# Mutating a nanobody against a PemK/MazF family toxin

Target, a bacterial type II toxin-antitoxin system toxin of the PemK/MazF family: MTNFNFGDVVLLPFPFTNQTNTKQRPAVIISSQIYNITRPDVVVMAITSKQKQDADPLTLKLKNWEIAGLLKQSCIKPVMATIEKNIIVKKLGHLPPEDLQPLEHLIQKVLGNAN

Starting nanobody (VHH): QVQLVESGGGSVQAGGSLRLSCAASGKLSGFLSVGWFRQAPGKEREGVAALSLLFDDTYYADSVKGRFTVSLDNAKNTVYLQMNSLKPEDTALYYCAAATEIFSSSGSSSGDVYWGQGTQVTVSA

Predicted structure:
């Protein structure tokens, strides 16, 4: 069973072709340790290199994308999905603390609460 | 869950165009991928084009890149495949598919995959 943690940056498949060396389809793991240990899937948020010109309160621009193993300046989108572990190509890296803290705040903005 | 119904197939001369449609019953919410596959006689089914609903991106097999365009009309809950510059090699039964997981590099998915019945495309020389 592959070990995935909150803040891991993973590579998802590029369909219908061999993976190109210059393209990535990355996502960040946002599910908890207990979720990741006990289930065949993980919860992710999509990562994009597409730049937005407007400030978007539900998009997080990564400060240290290179350290996380990303090829380009990237943002985390407010799109969440459940992904089976066995389709993950590999781990690219892990978000450093400077990006993890804002990610936790982004998750709270996307998910509702009883307030 | 979802039912997919393809239409728009037919016969066309080489160099011609066809537009395939795939109408989905209900919404495609909860799906991560939709795509088009084809199977020629005596061959394995192969992926042609896909939309990733997770990344808002499109993907194409090398054999159709530049000639085919996949798109989604959310209001009509319909996936399209515009096929231009058709070749005899494009002759096949074309299937629409929707998956609850993303498609792998080979075009398979570990989640549930829902298939249409297929629509025949025949391209004469």
């Amino acid at each position: 069973m592959t070990n995935f943690n909150f803040g891991d940056v993973v590579l998802l498949p590029f369909p219908f072709t061999n993976q190109t060396n210059t393209k990535q389809r990355p996502a960040v793991i946002i599910s908890s340790q207990i979720y990741n240990i006990t289930r065949p899937d993980v919860v992710v948020m999509a990562i994009t290199s597409k730049q937005k010109q407007d400030a978007d309160p539900l998009t997080l621009k990564l400060k240290n994308w290179e350290i996380a193993g990303l090829l380009k300046q990237s943002c985390i989108k407010p799109v969440m999905a459940t992904i089976e572990k066995n389709i993950i190509v590999k781990k690219l890296g892990h978000l450093p603390p400077e990006d993890l803290q804002p990610l936790e705040h982004l998750i709270q903005k996307v998910l509702g609460n009883a307030n | 869950q979802v039912q997919l119904v393809e239409s728009g197939g037919g016969s066309v001369q080489a160099g011609g165009s066809l537009r395939l449609s795939c109408a989905a019953s209900g919404k495609l919410s909860g799906f991560l991928s939709v795509g088009w596959f084809r199977q020629a006689p005596g061959k394995e089914r192969e992926g042609v084009a896909a939309l990733s609903l997770l990344f808002d991106d499109t993907y194409y097999a090398d054999s159709v890149k530049g000639r085919f365009t996949v798109s989604l009309d959310n209001a009509k809950n319909t996936v399209y495949l515009q096929m231009n510059s058709l070749k005899p090699e494009d002759t096949a039964l074309y299937y629409c598919a929707a998956a609850t997981e993303i498609f792998s590099s080979s075009g398979s998915s570990s989640g549930d995959v829902y298939w249409g019945q297929g629509t025949q495309v025949t391209v004469s020389a």

The target site combines an exposed loop around Phe14, Pro15 and Phe16, a nonpolar patch at Leu12, Pro26 and Ala46, basic residues including Arg25 and Lys50, and acidic Glu84. The nanobody's CDR2 covers the patch and the basic residues, while CDR3 reaches the loop and Glu84. Numbering is sequential along each chain, not by an antibody scheme.

All structures are models, and every statement about binding is a prediction from a computed interface, not a measurement. Each variant is made from and compared with the template, the best design so far.

## Variant 1: A50S and D57L

With A50S and D57L in CDR2, predicted affinity falls. In the template, binder Ala50 touches target Phe16, and binder Asp57 forms salt bridges with target Arg25 and Lys50. Leucine cannot pair with those charges, and serine adds polarity beside an aromatic ring. The variant has no reliable pose, and either mutation could be responsible.

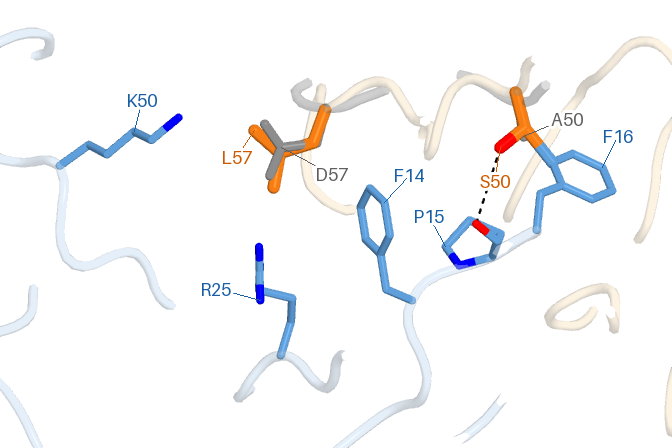
A50S and D57L near target Phe16, Arg25 and Lys50, with old side chains in gray, new ones in orange and target residues in blue. Each close-up shows one of several predicted models, with close polar atoms joined by dashes; the text follows the consensus of the predictions, so the two can differ.

## Variant 2: S105K

S105K, in CDR3, scores below the template. Binder Ser105 makes a backbone-to-backbone hydrogen bond with target Phe16. A long, charged lysine may fit poorly so close to that loop, though the model cannot place the variant confidently enough to tell.

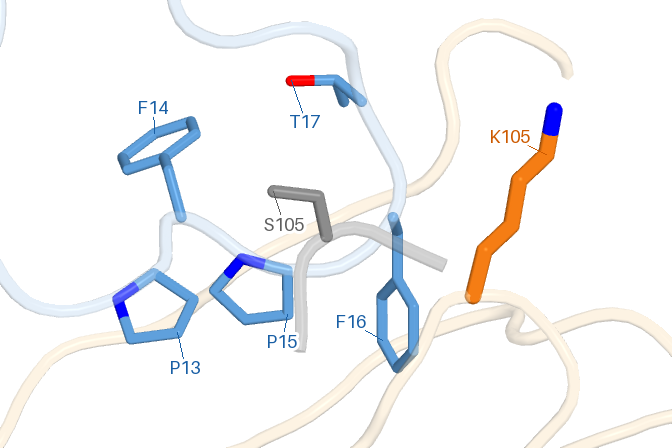
S105K, laid onto the template's pose, with target Pro13 through Thr17.

## Variant 3: Y59Q

The CDR2 mutation Y59Q is predicted to bind more tightly and becomes the template. Binder Tyr59 lies against target Phe14, Pro15 and Arg25, hydrogen bonding to the arginine; glutamine contacts Phe14 and Phe16 instead. Binder Ala50 and Ser52 now reach target Pro15, and Ser52 also meets Phe14. The slimmer side chain may let CDR2 settle against the loop, outweighing contacts lost by binder Ile102 and Ser105.

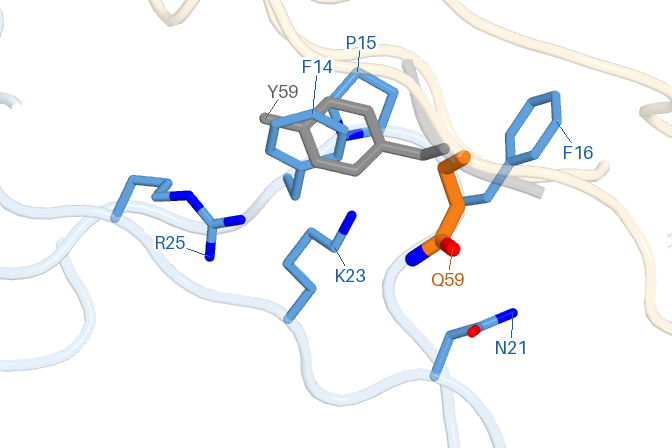
Y59Q with target Phe14, Pro15, Phe16 and Arg25.

## Variant 4: F55Y

F55Y scores about level with the template, which is kept. Binder Phe55, in CDR2, nestles among target Leu12, Phe14, Arg25, Pro26 and Ala46. Tyrosine gives up packing against Leu12 and Pro26 but hydrogen bonds to the backbone of Arg25 and Pro26, apparently an even trade.

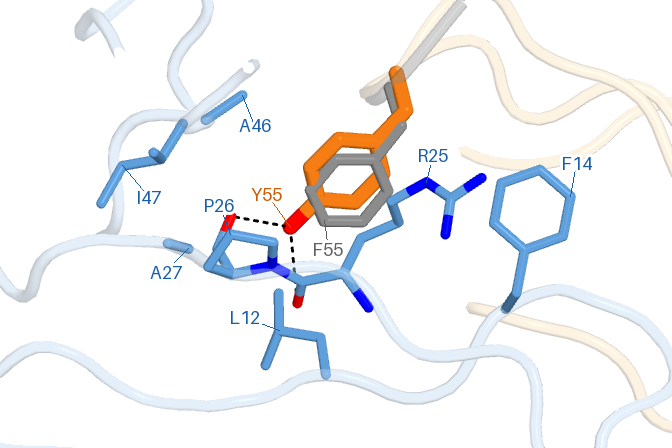
F55Y among target Leu12, Phe14, Arg25, Pro26 and Ala46.

## Variant 5: D56E

Predicted affinity rises with D56E, which is carried forward. Binder Asp56, in CDR2, only grazes target Lys50 and Lys77. Glutamate has the same charge and one more methylene, and that reach seems to be what allows its new salt bridge with Lys77.

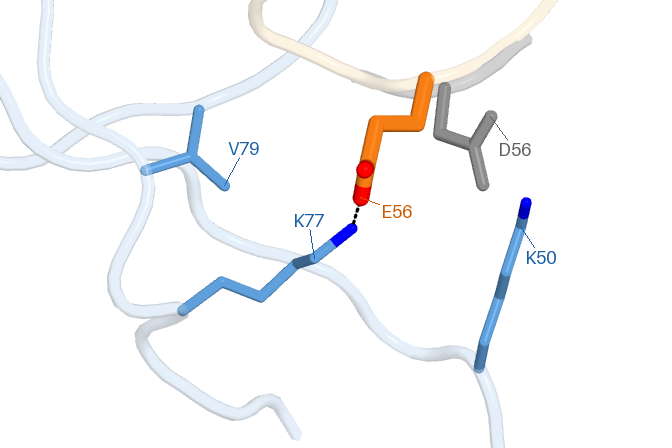
D56E with target Lys50, Lys77 and Val79.

## Variant 6: E101Q and I102P

The CDR3 pair E101Q and I102P scores above the template and replaces it. Binder Glu101 makes little contact, whereas glutamine hydrogen bonds to the backbone of target Thr82 and Glu84 and rests against Ile83 and Glu84. Binder Ile102 touches target Pro13, Phe14 and Pro15; proline meets Ile87 instead. Binder Phe103 also gains a backbone hydrogen bond with target Thr17, and binder Ser104 reaches target Asn18. Removing a negative charge near Glu84 and stiffening CDR3 could both help, but their shares cannot be separated.

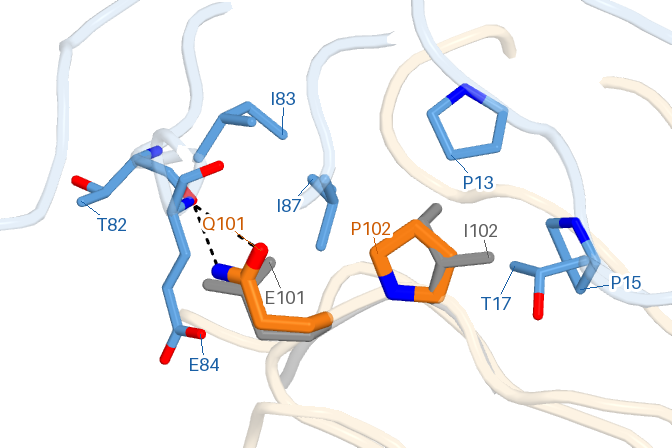
E101Q and I102P with target Pro13, Pro15, Thr82, Ile83, Glu84 and Ile87.

## Variant 7: T58Q

T58Q, in CDR2, is predicted to bind more weakly. The backbone of binder Thr58 hydrogen bonds to target Lys23, while glutamine loses this bond and merely brushes target Phe14. Branched threonine may help hold the backbone in position.

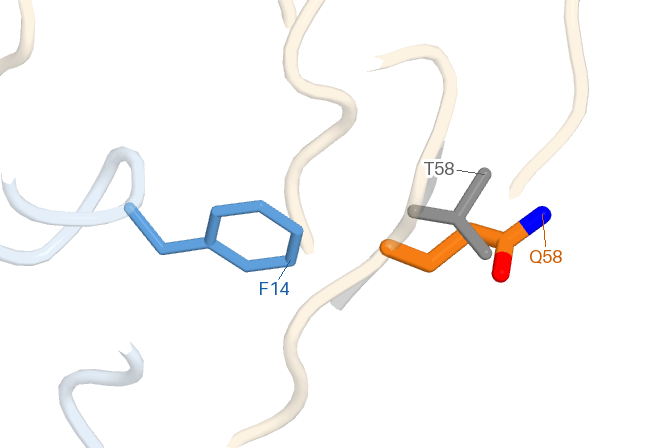
T58Q beside target Phe14.

## Variant 8: Q59Y

Restoring tyrosine with Q59Y lowers predicted affinity. Both side chains touch target Phe14 and Pro15, but the ring trades Lys23 for Phe16. Binder Ala50 loses target Phe16, and binder Phe55 loses target Phe14 and Pro26. As variant 3 suggests, bulk here seems to cost neighboring residues their fit.

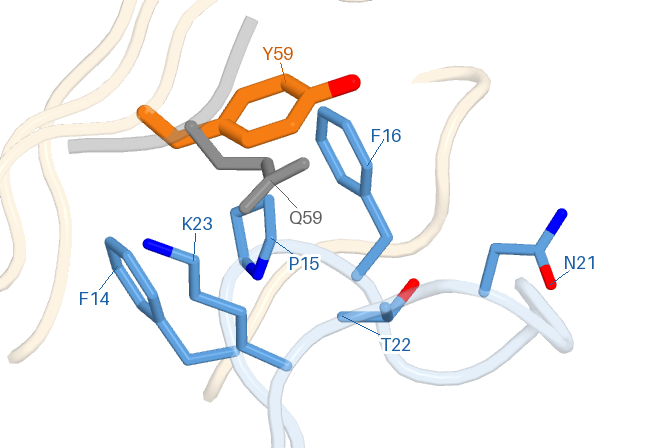
Q59Y with target Phe14, Pro15, Phe16 and Lys23.

## Variant 9: Q101D

Q101D scores far below the template. Aspartate loses binder Gln101's hydrogen bonds to the backbone of target Thr82 and Glu84, leaving only a faint contact with Ile87. The pose shifts, and binder Phe55 parts from target Phe14 and Pro26. Aspartate is shorter, has no side-chain hydrogen bond donor and is probably repelled by Glu84.

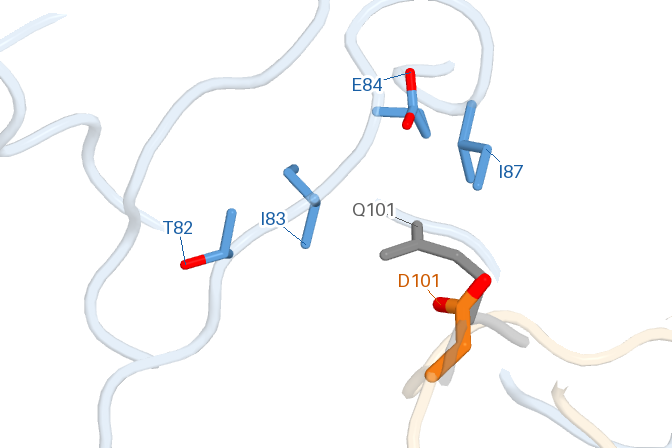
Q101D with target Thr82, Ile83, Glu84 and Ile87.

## Variant 10: F55I and F103W

Combining F55I in CDR2 with F103W in CDR3 makes predicted affinity fall sharply. Binder Ile55 keeps target Arg25 and Ala46 but lacks the ring's contacts with Leu12, Phe14 and Pro26. Binder Trp103 still covers target Pro15 and Phe16, without the backbone hydrogen bond to Thr17. This variant alone cannot apportion the loss.

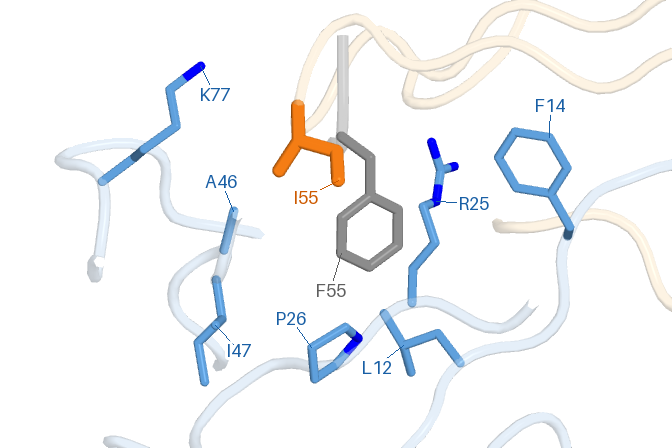
F55I among target Leu12, Phe14, Arg25, Pro26 and Ala46.

## Variant 11: G111F

The CDR3 mutation G111F is predicted to bind more weakly. Binder Gly111 is at the fringe of target Glu84, and phenylalanine makes fuller contact with it. However, binder Ser104 loses target Asn18 and binder Ser105 loses its packing against Phe16. A ring is a poor partner for a carboxylate, and CDR3 may need glycine's flexibility.

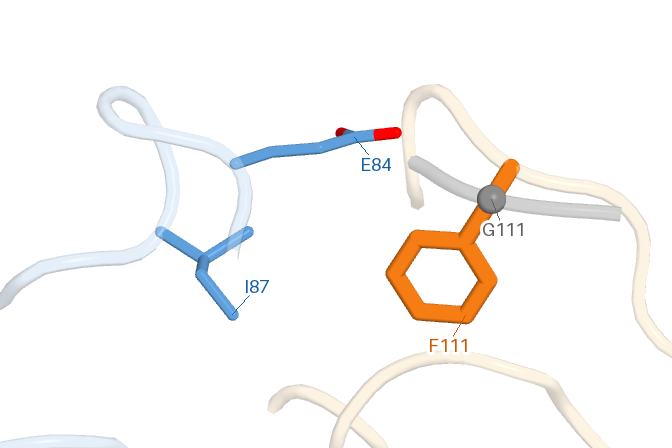
G111F near target Glu84 and Ile87.

## Variant 12: S104P

Predicted affinity falls with S104P. Binder Ser104 rests against target Asn18, while proline finds no lasting contact. In CDR2, binder Asp57 also loses target Phe14 and its salt bridge with Lys23. Proline's constrained backbone may reshape CDR3 and alter how the whole nanobody sits.

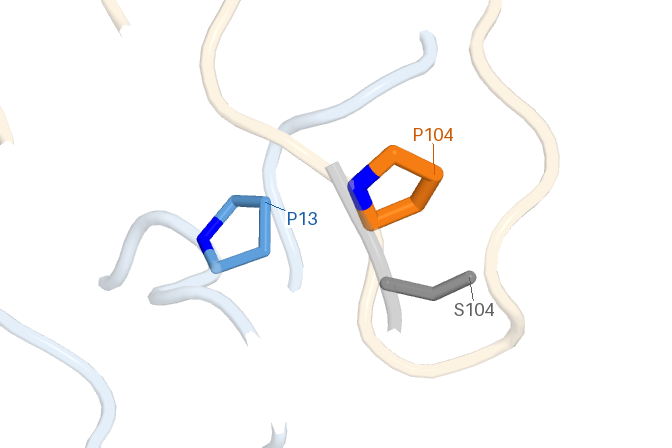
S104P near target Pro13, with the template laid onto the variant's pose.

## Variant 13: S104L

S104L scores below the template. Leucine also fails to hold target Asn18, and the salt bridge from binder Asp57 to target Lys23 again disappears, along with binder Phe103's backbone bond to target Thr17. Both replacements at this position are nonpolar, suggesting that it suits a small polar residue.

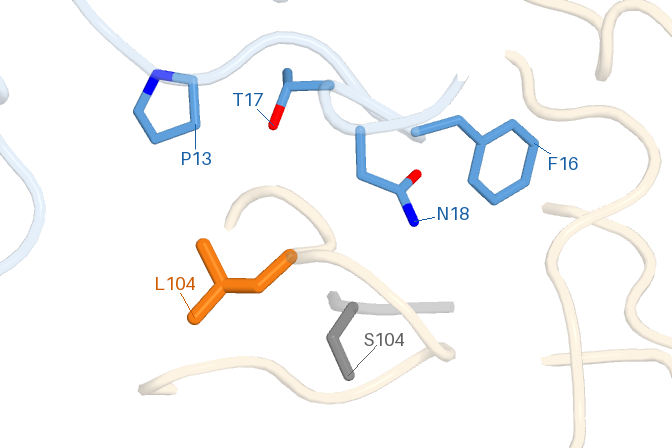
S104L with target Pro13, Phe16, Thr17 and Asn18.

## Variant 14: S105H

With S105H, the nanobody is predicted to bind more weakly. In the current template, binder Ser105 touches target Phe16 and hydrogen bonds to Asn18 through both backbone and side chain. Histidine only skims Phe16, Asn18 and Gln19. Taken with the earlier lysine, this suggests little room for anything much larger than serine.

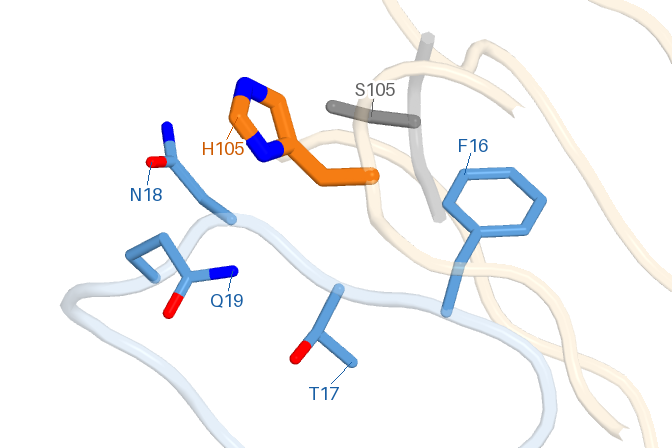
S105H with target Phe16, Thr17, Asn18 and Gln19.

## Variant 15: F55I

On its own, F55I scores far below the template. Binder Ile55 contacts target Phe14 and Arg25 but misses Leu12, Pro26 and Ala46. This mutation is therefore enough for a large drop like that of variant 10, leaving the effect of F103W unknown. Hydrophobicity without a broad, flat ring seems insufficient here.

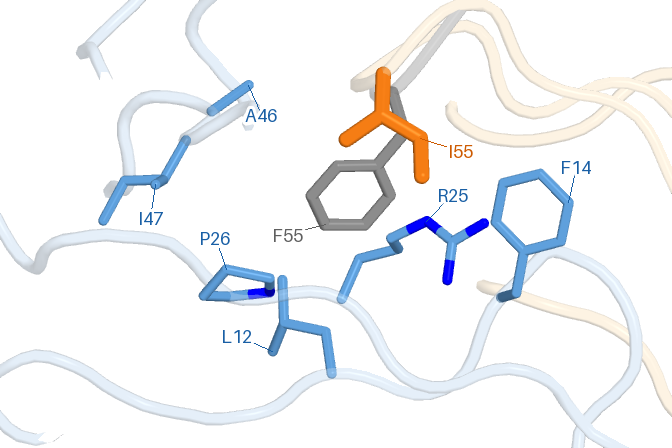
F55I with target Leu12, Phe14, Arg25, Pro26 and Ala46.

## Variant 16: D57N

D57N lowers predicted affinity. Binder Asp57 touches target Phe14 and forms salt bridges with Lys23, Arg25 and Lys50; asparagine makes only a hydrogen bond to Arg25. Neighboring binder Thr58 also loses its bond to Lys23. Since the two side chains are nearly the same shape, charge is the likely cause.

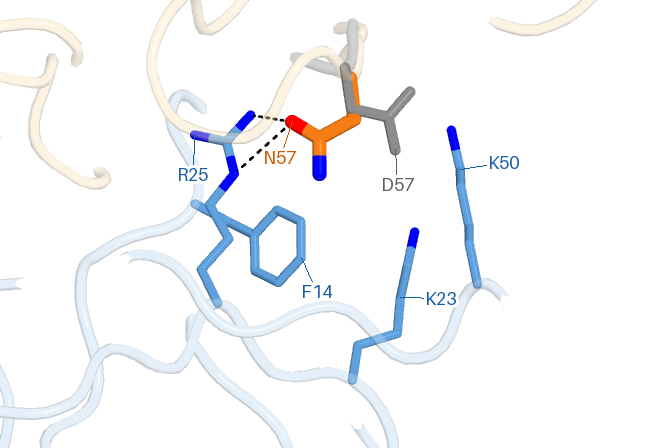
D57N with target Phe14, Lys23, Arg25 and Lys50.

## Variant 17: F55S and D57K

Together, F55S and D57K are predicted to bind far more weakly. No trustworthy pose emerges, so there are no new contacts to read. Serine removes the binder's ring from the nonpolar patch, and lysine would face the target's positive Lys23, Arg25 and Lys50. Both plausibly contribute.

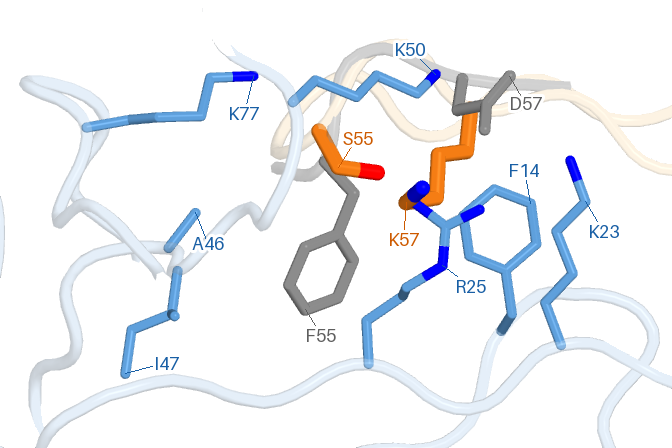
F55S and D57K, laid onto the template's pose, with target Phe14, Lys23, Arg25, Ala46 and Lys50.

## Variant 18: F55V

Predicted affinity falls steeply with F55V. Of binder Phe55's partners on the target, valine retains only Arg25. Binder Leu32 and Leu54 pick up target Phe14, while binder Asp57 and Gln59 lose it. Like isoleucine, valine appears too short to span the patch.

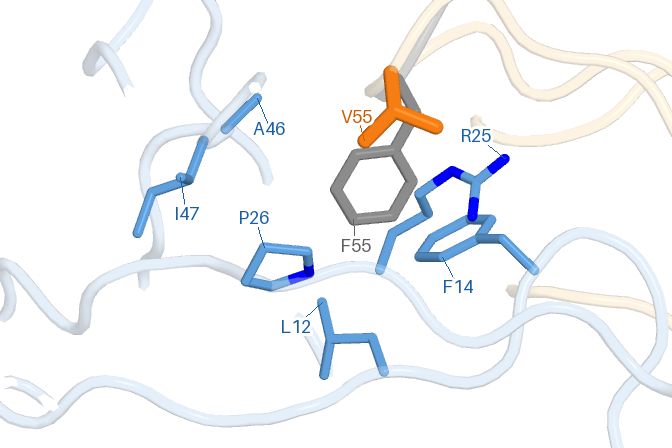
F55V among target Leu12, Phe14, Arg25, Pro26 and Ala46.

## The final design

The best design is variant 6, carrying D56E, Y59Q, E101Q and I102P. It is predicted to bind far more tightly than the starting nanobody, and its modeled interface is moderately confident.

Final sequence: QVQLVESGGGSVQAGGSLRLSCAASGKLSGFLSVGWFRQAPGKEREGVAALSLLFEDTQYADSVKGRFTVSLDNAKNTVYLQMNSLKPEDTALYYCAAATQPFSSSGSSSGDVYWGQGTQVTVSA

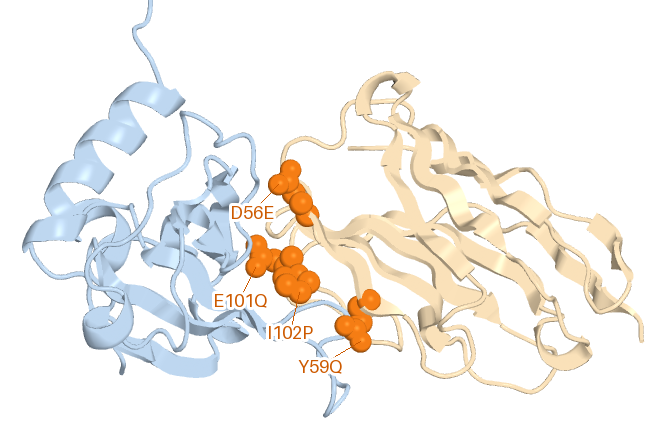
The final complex, with the target in pale blue, the binder in pale orange and side chains that differ from the start as orange spheres.

## What this target wants from a binder

In CDR2, the predictions favor an aromatic ring at binder position 55, phenylalanine or tyrosine, over the target's patch around Phe14, Pro26 and Ala46. Beside it they favor acids: Glu56 to reach target Lys77, and Asp57 to pair with target Lys23, Arg25 and Lys50. Threonine is preferred to glutamine at 58, and glutamine to tyrosine at 59.

In CDR3, they favor neutral Gln101 against the backbone of target Thr82 and Glu84, accompanied by Pro102, whose separate contribution is untested. Binder Phe103 covers target Pro15 and Phe16, and small, polar Ser104 and Ser105 suit the loop around target Asn18.

The models argue against smaller, nonaromatic residues at binder position 55, loss of the negative charge at 57, an acid at 101, and bulky or rigid replacements at 104, 105 and 111.